# A Nanobody Against a MerR-Family Transcriptional Regulator from Bacillota

The target is a transcriptional regulator of the MerR family, from Bacillota; the sequence shown may be one domain of it.

Target, numbered sequentially from its first residue: MLRSEIQKETGLTRKAIEYYEDKGLINPQKSENGYRDYSIKDLEILKKVSIFRKLGMSISDIYQCISSGGDSLSSVLRKKQHQLDLDEKRKVILEMIVKGESNELINEKVSLLEMEETI

Starting nanobody, numbered the same way: EVQLVESGGGLVQAGGSLRLFCAASGFTVGDANIAWLRQAPGKRREWVALITRGGSPIYADSVKDRFTISRDNAKNTVSLQMNSLKPEDTAIYFCARFDNLRVDLWGQGTQVTVSS

Folding the sequences together gives this model.
């Protein structure tokens, strides 16, 4: 498959596909003309990686998931849930700033958030 | 007779450095994605670092800026330089080959012990 066909099937940009190749997630072969020849396996991998990236997983998270087997998915999802919870608390702090809450109250919430980030 | 053999493990004080080596036989390291993983007693095995066939290194967050993975194609080896070691780095370290989003070859492992 050519890169343009992969882009059509996955919805990924050229830059994203090149990034995932650079990170070792796919290893397409070169044809005689120097173009990348993507396999069906490469397509399946890119579809999986695209989903994980949309869920906010880093390349490091993906390699952790692959390396640890079935329990690794639960661990990665719990880690992601914790990050989302922290983001929600950050949103609350931003809303307090927009509403003009006191700096004392805002700083108290920031301090509590910093403590939770170490858990 | 395709295999990976780790070496360089041992006992080191916290804050110290250690270099691990992974020797490949039966294939060329430059044609593969090679990784280091580790397993502490009673813990899950975790990924530490990977070098792609293109030579790009990737690190777990817990070791970023302390560990360096590199490849020597002439010796057919991959190495892991570990600096600023902490007691939590204590584990059996495995060299592994990644293909198609899975590990298809494991080494025997080498013990690293970091004393406080």
């Amino acid at each position: 498959m050519l890169r343009s066909e992969i882009q059509k099937e996955t919805g990924l940009t050229r830059k994203a596909i090149e990034y995932y190749e650079d990170k070792g997630l796919i290893n397409p072969q070169k044809s005689e003309n120097g173009y990348r020849d993507y396999s069906i396996k490469d397509l399946e991998i890119l579809k999986k990686v695209s989903i994980f990236r949309k869920l906010g997983m880093s390349i490091s998270d993906i390699y952790q998931c692959i390396s640890s087997g079935g329990d690794s998915l639960s661990s990665v999802l719990r880690k992601k849930q914790h990050q989302l919870d922290l983001d929600e608390k950050r949103k609350v702090i931003l809303e307090m700033i927009v509403k003009g809450e006191s700096n004392e109250l805002i700083n108290e919430k920031v301090s509590l958030l910093e403590m939770e980030e170490t858990i | 007779e395709v295999q990976l053999v780790e070496s360089g493990g041992g006992l080191v004080q916290a804050g110290g450095s250690l270099r691990l080596f992974c020797a490949a036989s039966g294939f060329t390291v430059g044609d593969a994605n090679i990784a280091w993983l580790r397993q502490a007693p009673g813990k899950r095995r975790e990924w530490v670092a990977l070098i792609t066939r293109g030579g790009s290194p990737i690190y777990a967050d817990s070791v970023k800026d302390r560990f360096t993975i590199s490849r020597d194609n002439a010796k057919n080896t991959v190495s892991l330089q570990m600096n600023s070691l902490k007691p939590e780095d204590t584990a059996i370290y495995f060299c592994a080959r990644f293909d198609n989003l899975r590990v298809d070859l494991w080494g025997q492992g080498t013990q690293v012990t970091v004393s406080s």

The structures and the changes in binding described here are what a computational model predicts; none of them was measured.

Trial 1. The parent, the best design so far, was at this point the starting nanobody. Two substitutions were made together, N33L in CDR1 and F98L in CDR3. N33 hydrogen-bonded to the backbone of the target's G24, while F98 packed against target residues Y63, I66 and S67. The outcome was a large predicted loss, and the parent stayed as it was. The model could not place either leucine with confidence, so no new contacts can be read. Leucine cannot make the hydrogen bond that N33 made, which may be part of the cost, but the pair was not separated.

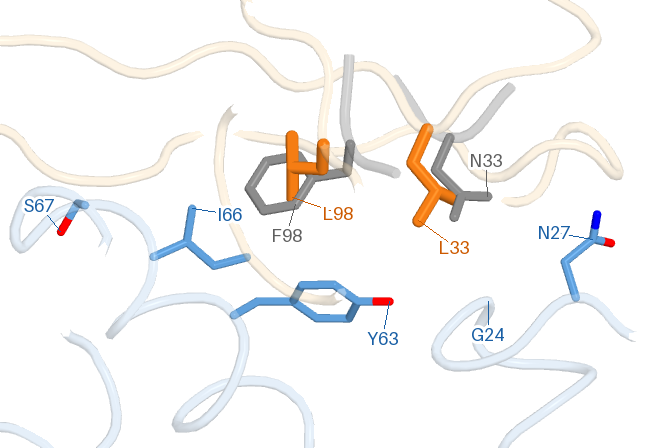
Close-up of N33L and F98L near target residues G24, N27, Y63, I66 and S67, with the old side chains gray, the new ones orange and the target blue. In every panel, a dashed line is a polar contact in that particular model; a bond that most other predictions lack is treated as absent in the text.

Trial 2. T52Q and Y59H, both in CDR2, were tried on the same parent. T52 packed on the target's K23 and G24; Y59 made only marginal contact with its S60. Predicted affinity decreased greatly, so neither substitution was kept. The variant had no reliable modelled placement. Glutamine is larger than threonine and may fit poorly beside K23 and G24, though Y59H could also have contributed.

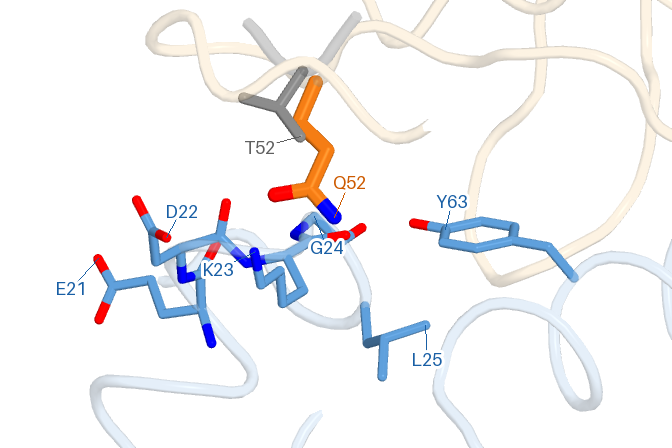
Close-up of T52Q, the variant laid onto the earlier design's pose, near target residues E21, D22, K23, G24, L25 and Y63.

Trial 3. T52D changed the same CDR2 position alone, replacing the threonine that packed on target residues K23 and G24. This variant is expected to be a much weaker binder, and the parent was retained. Again the model gave no dependable position for the new side chain. Aspartate brings a negative charge close to the target's acidic D22, a possible source of repulsion, although the nearby K23 carries the opposite charge.

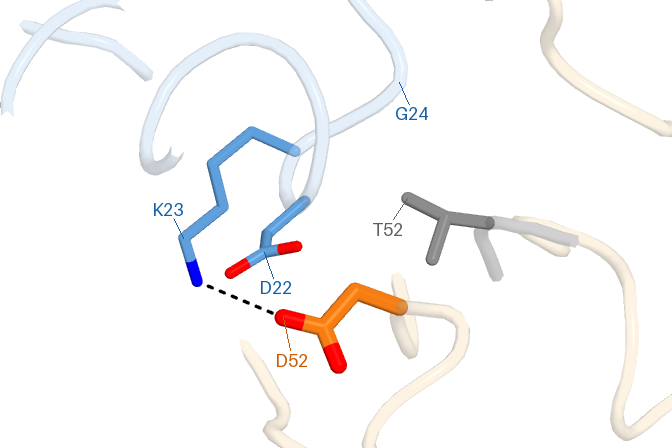
Close-up of T52D near target residues D22, K23 and G24.

Trial 4. T52S was the next single substitution, again replacing the threonine that lay against the target's K23 and G24. Predicted binding was stronger, and S52 was carried forward in a new parent. The serine hydrogen-bonded to the backbone of D22 and still packed on K23. Elsewhere, N33 and D99 of the nanobody gained hydrogen bonds to the target's N27, and S56 now packed on D22. Serine keeps threonine's hydroxyl but is smaller, which probably lets it sit more easily here.

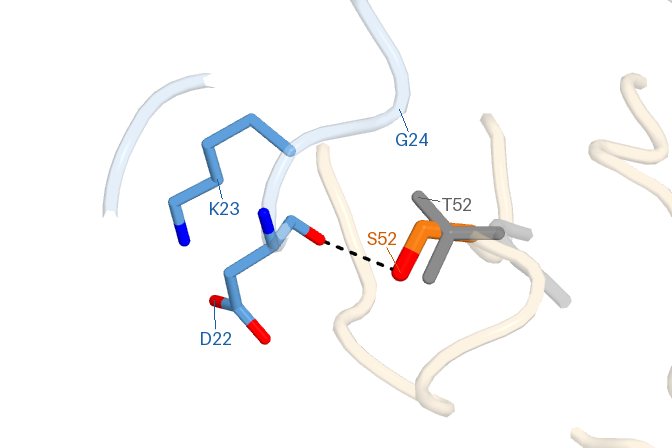
Close-up of T52S near target residues D22, K23 and G24.

Trial 5. D99E lengthened an acidic side chain in CDR3. In the parent, D99 hydrogen-bonded to the target's N27. Predicted affinity was essentially unchanged, and D99 was kept. E99 made only slight contact with N27, and two other hydrogen bonds to the target disappeared: N33 to N27, and R53 to the backbone of P28. Since the charge is the same and the size similar, a small effect is plausible, but the contacts do not explain why these losses cost nothing.

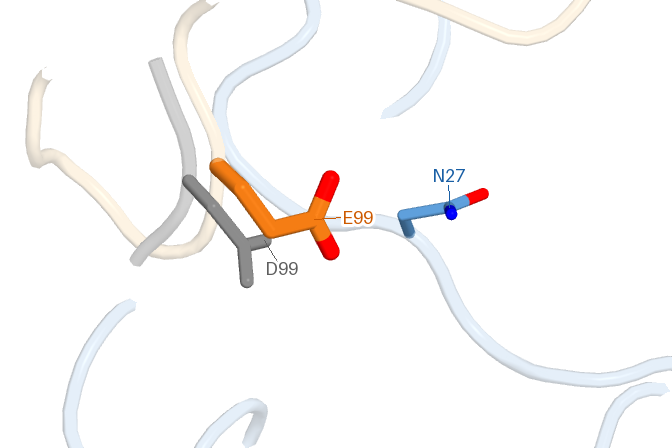
Close-up of D99E near target residue N27.

Trial 6. G54R in CDR2 was combined with L101M in CDR3. G54 had no steady contact with the target, whereas L101 packed on its L25, I45 and I66. The pair is expected to be a stronger binder, and both substitutions entered the parent. R54 packed on the target's D22, though it also lay near the like-charged R36. M101 packed on I45, V49 and I66. R53 gained a hydrogen bond to N27, while those from N33 and D99 to N27, and from R53 to the backbone of P28, were lost. A positive side chain beside acidic D22 is a likely benefit, but the trial does not separate it from L101M.

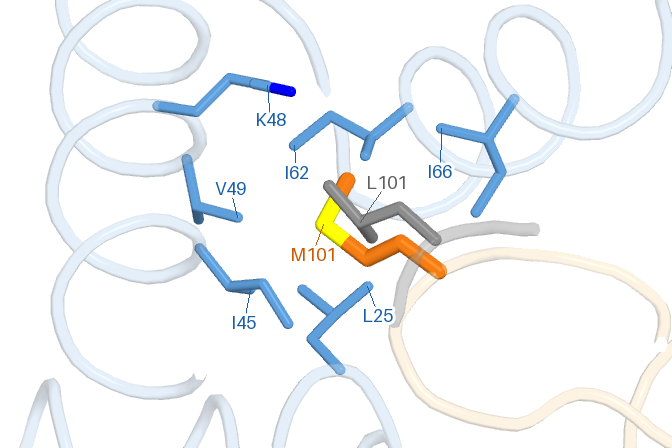
Close-up of L101M near target residues L25, I45, K48, V49, I62 and I66.

Trial 7. Three CDR3 substitutions were made at once: F98L, N100H and R102I. F98 packed on the target's Y63, I66 and S67, N100 packed on its K41, and R102 had no steady contact with it. The result was a predicted gain, and all three were carried forward. L98 kept only the packing on Y63. H100 reached further than N100 had, packing on K41, D42 and I45 and hydrogen-bonding to D42; I102 still had no steady contact. M101 gained L25 but lost V49, and W47 lost its backbone hydrogen bond to Q64. The added contacts of H100 may account for the gain, but the three were never tested apart. F98L was also part of the failed pair in trial 1, so it is evidently tolerable in this newer setting.

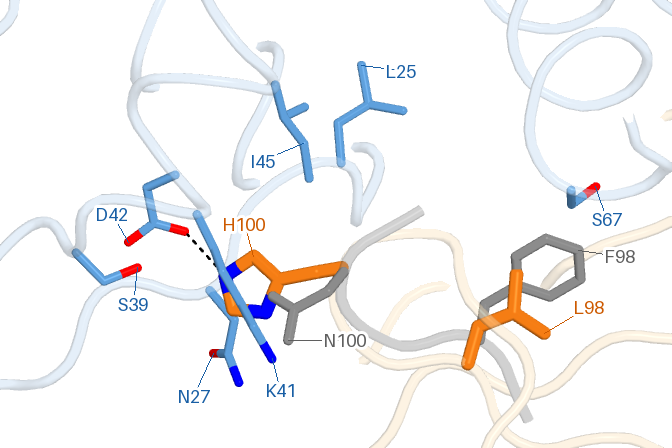
Close-up of F98L and N100H near target residues L25, N27, S39, K41, D42, I45 and S67.

Trial 8. G30S in CDR1 was joined to D99E in CDR3. G30 had no steady contact with the target, and in this parent D99 only grazed its N27. Predicted binding was about the same, leaving the parent in place. S30 remained without steady contact, while E99 formed a hydrogen bond to N27. That bond brought no visible benefit, perhaps because it is a small addition at the interface's edge.

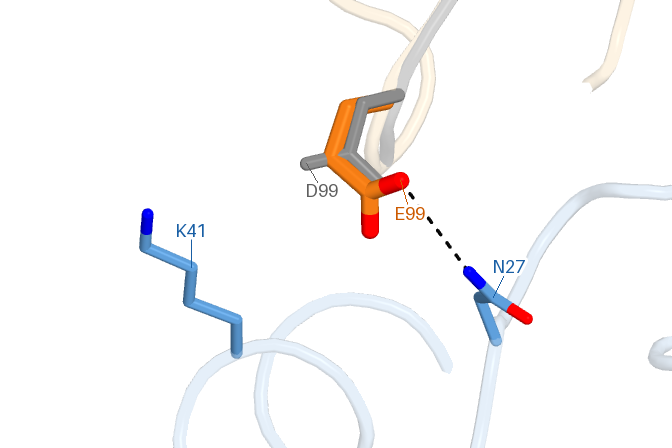
Close-up of D99E near target residues N27 and K41.

Trial 9. A32N was added to the previous pair, making G30S/A32N/D99E. Neither G30 nor A32, both in CDR1, had steady contact with the target, and D99 only brushed N27. No meaningful change in affinity was predicted, and the parent was not replaced. S30 and N32 still made no steady contact. E99 hydrogen-bonded to N27, and W47 regained its backbone hydrogen bond to the target's Q64. Side chains that do not reach the target would be expected to matter little.

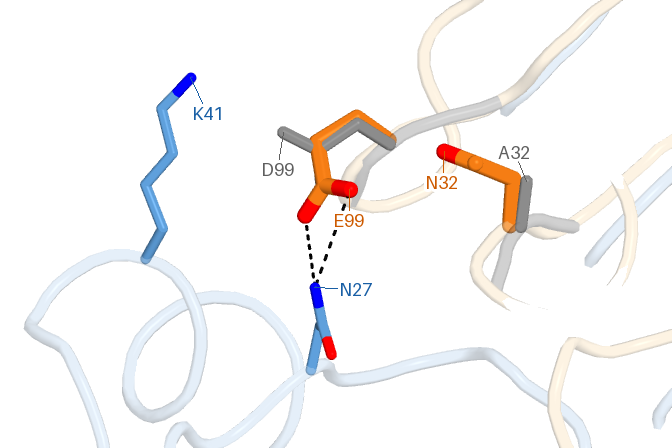
Close-up of A32N and D99E near target residues N27 and K41.

Trial 10. D99E was now tested alone in this parent, where D99 made slight contact with the target's N27. The predicted affinity held level, so D99 remained. E99 touched N27 as lightly as D99 had, without a hydrogen bond. Swapping one acidic residue for another probably changes too little here to matter.

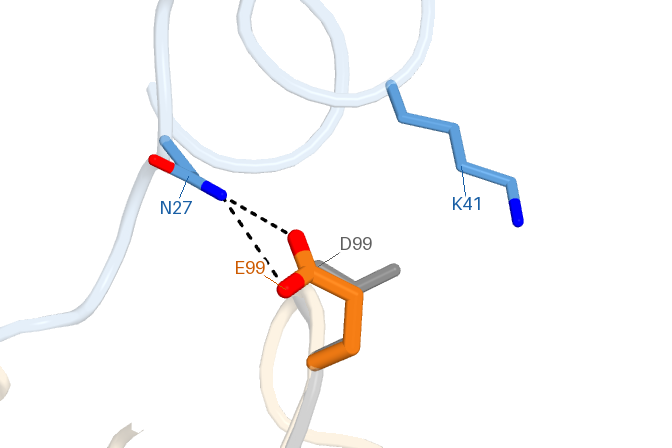
Close-up of D99E near target residues N27 and K41.

Trial 11. Three CDR2 residues were changed together, as R54A/S56A/Y59D. R54 formed a salt bridge with the target's E21 and packed on D22, with R36 nearby; S56 hydrogen-bonded to D22 and packed on it; Y59 made a backbone hydrogen bond to S60. Predicted affinity was lower, and the parent was unchanged. A54 still packed on D22, A56 had only slight contact with D22 and K23, and D59 kept the backbone bond. R53 lost its packing on N27, and M101 its packing on I45. Losing the charged and polar contacts with E21 and D22 is the likeliest cost, though no single substitution can be blamed.

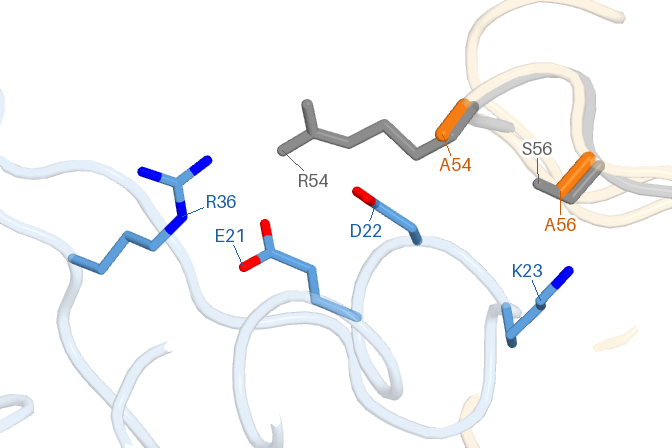
Close-up of R54A and S56A near target residues E21, D22, K23 and R36.

Trial 12. A32N, P57L and D99E were combined. A32 in CDR1 and P57 in CDR2 had no steady contact with the target, and D99 only skimmed N27. The variant was predicted to bind about as well as the parent, which was kept. None of the new side chains gained a firm contact. Nearby, R54 packed on E21 and formed a salt bridge with D22, and W47 regained its backbone hydrogen bond to Q64, while S56 lost both its contacts with D22. These gains and losses may roughly cancel.

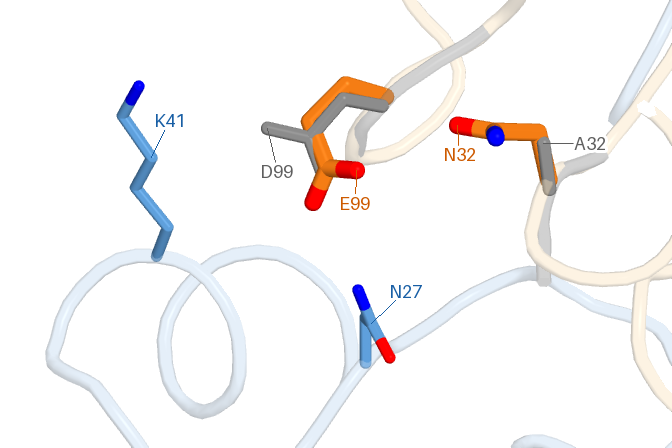
Close-up of A32N and D99E near target residues N27 and K41.

Trial 13. Y59N in CDR2 was paired with H100W in CDR3. Y59 made a backbone hydrogen bond to the target's S60; H100 packed on K41, D42 and I45 and hydrogen-bonded to D42. The pair is expected to be a weaker binder, and it was not carried forward. N59 barely met S60. W100 packed on N27 as well as K41, D42 and I45, but lost the hydrogen bond to D42, while L98 no longer packed on Y63, nor M101 on I45. The bulk of tryptophan may have disturbed its neighbours, although Y59N clouds the reading.

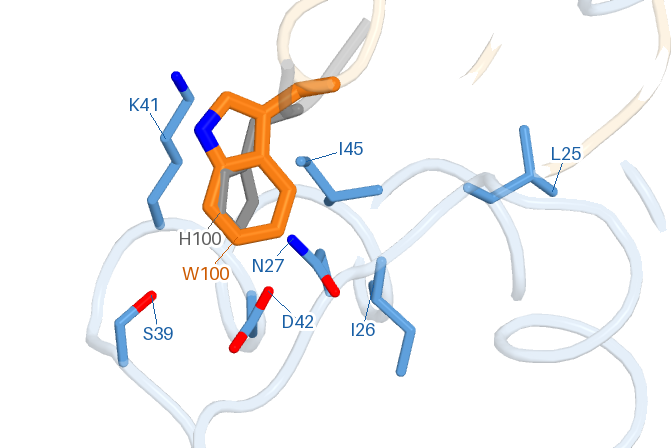
Close-up of H100W near target residues L25, I26, N27, S39, K41, D42 and I45.

Trial 14. R54Y/S56N/I58E altered three CDR2 positions. R54 held a salt bridge with the target's E21 and packed on D22, S56 hydrogen-bonded to D22 and packed on it, and I58 packed on K23, I59 and Y63. A predicted loss followed, and the parent stood. Y54 hydrogen-bonded to E21 and packed on E21 and D22; N56 hydrogen-bonded to the backbone of D22; E58 formed a salt bridge with K23 but packed only on I59. R53 gained a salt bridge with E21 and a hydrogen bond to the backbone of P28, D99 gained one to N27, and S52 lost its packing on K23. Placing a charge where isoleucine had met I59 and Y63 may have outweighed the new polar contacts.

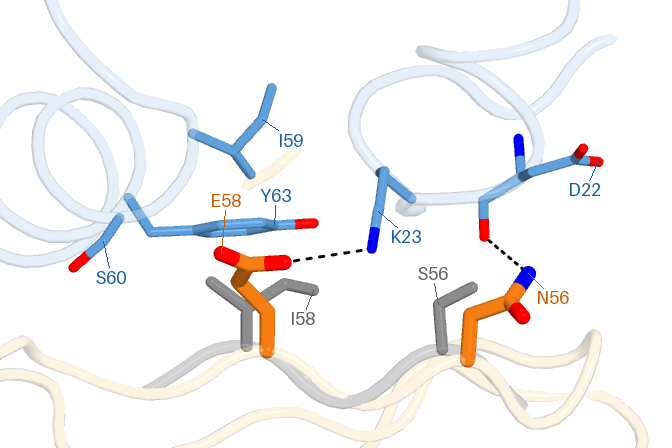
Close-up of S56N and I58E near target residues D22, K23, I59, S60 and Y63.

Trial 15. L50M, R54D and Y59E were introduced together in CDR2. L50 packed on the target's Y63, R54 bridged to E21 and packed on D22, and Y59 made its backbone hydrogen bond to S60. Predicted binding was weaker, and none of the three was retained. M50 still packed on Y63 and E59 had little contact with S60, but D54 now sat close to E21 and D22, which carry the same charge. W47 gained backbone hydrogen bonds to Q64 and S68, and R53 a hydrogen bond to the backbone of P28, while S52 lost its packing on K23. Repulsion around D54 is a reasonable explanation, not an isolated one.

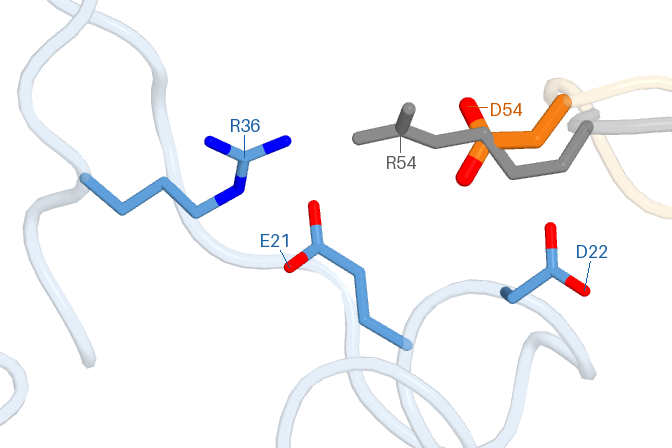
Close-up of R54D near target residues E21, D22 and R36.

Trial 16. S52D returned to position 52 on its own. S52 hydrogen-bonded to the backbone of the target's D22 and packed on K23. The prediction was a severe loss of affinity, and serine remained. As with T52D, the model found no trustworthy placement. A negative charge near acidic D22 is again the probable difficulty.

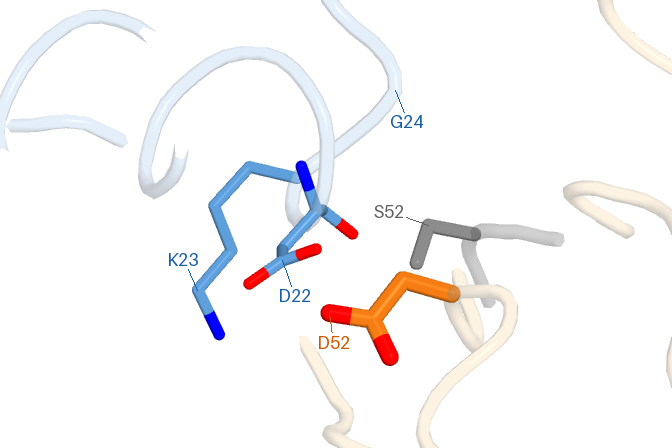
Close-up of S52D near target residues D22, K23 and G24.

Trial 17. A32N was tested alone in CDR1, where A32 had no steady contact with the target. Predicted affinity was virtually the same, and the alanine was kept. N32 made no steady contact either, which probably explains the lack of effect.

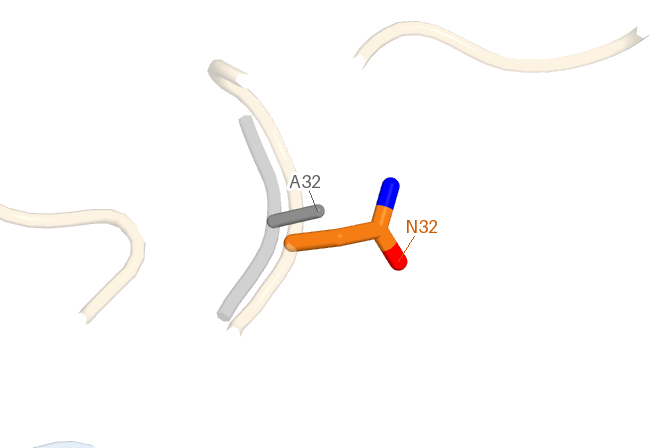
Close-up of A32N, with no target residue close enough to be drawn.

Trial 18. P57L in CDR2 was combined with D99E in CDR3. P57 had no steady contact with the target, and D99 touched N27 only lightly. The model predicted no real difference, so the parent carried on. L57 still lacked steady contact, while E99 hydrogen-bonded to N27. W47 gained its backbone hydrogen bond to Q64, and R54 packed on E21 and bridged to D22, but S56 lost its hydrogen bond to D22 and its packing there. As in trial 12, gains and losses may offset each other.

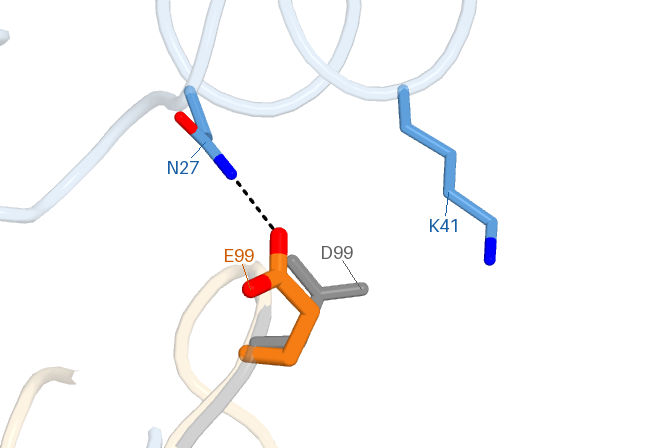
Close-up of D99E near target residues N27 and K41.

Trial 19. S52N and I58W were made together in CDR2. S52 hydrogen-bonded to the backbone of the target's D22 and packed on K23; I58 packed on K23, I59 and Y63. Predicted affinity dropped sharply, and the parent was left unaltered. Neither new side chain had a confident modelled position. Both are larger than the residues they replaced and may not fit, but their effects cannot be told apart.

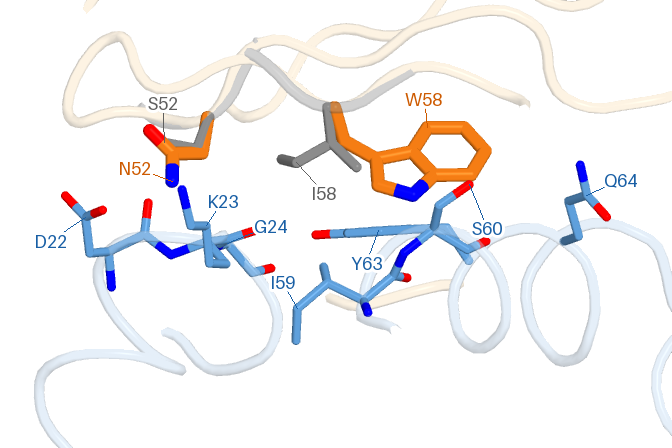
Close-up of S52N and I58W, the variant laid onto the earlier design's pose, near target residues D22, K23, G24, I59, S60, Y63 and Q64.

The overall best is therefore the parent established in trial 7, which differs from the starting nanobody by T52S, G54R, F98L, N100H, L101M and R102I. It is predicted to bind far more strongly than the start, with an interface modelled at moderate confidence.

Best nanobody: EVQLVESGGGLVQAGGSLRLFCAASGFTVGDANIAWLRQAPGKRREWVALISRRGSPIYADSVKDRFTISRDNAKNTVSLQMNSLKPEDTAIYFCARLDHMIVDLWGQGTQVTVSS

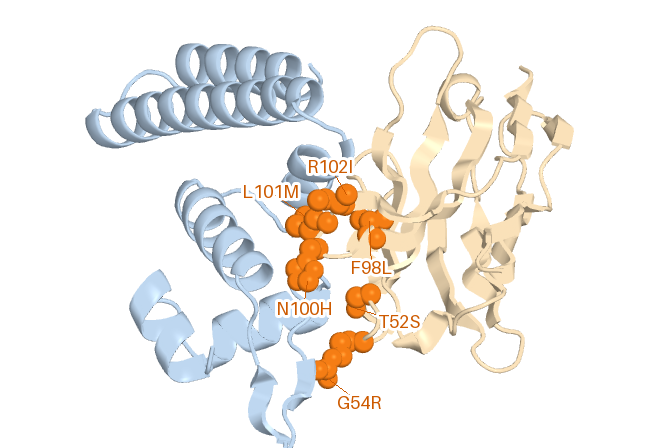
The whole complex of the best design, with the target pale blue, the nanobody pale orange and the side chains that differ from the start shown as orange spheres.

What this target wants from a binder, as far as the predictions show, is a small hydroxyl side chain at position 52, beside D22 and K23. Serine was favored over threonine, and aspartate failed alone in two parents; glutamine and asparagine also fared badly, though each had a partner substitution. Around the acidic pair E21 and D22, the predictions favor a positive side chain at 54 and a small polar one at 56. Removing or reversing the charge at 54 went with weaker predicted binding, but always alongside other changes.

The greasy side of the site, formed by I45, I59, I62, Y63 and I66, is met by L50, I58, L98 and M101. Hydrophobic side chains of moderate size suit it, and glutamate or tryptophan at 58 appeared only in variants that lost. Histidine at 100 can both pack beside K41 and I45 and hydrogen-bond to D42; tryptophan there kept the packing without that bond. N33, which hydrogen-bonds to the backbone of G24, is best left alone, as is the framework residue R44, which was never varied and forms a salt bridge with D71.

Little is expected from D99E or A32N, each neutral when tested alone, and G30S and P57L changed nothing noticeable in combination. What the predictions favor avoiding is negative charge near E21 and D22, bulk at position 52, and the assumption that an extra contact must mean stronger binding.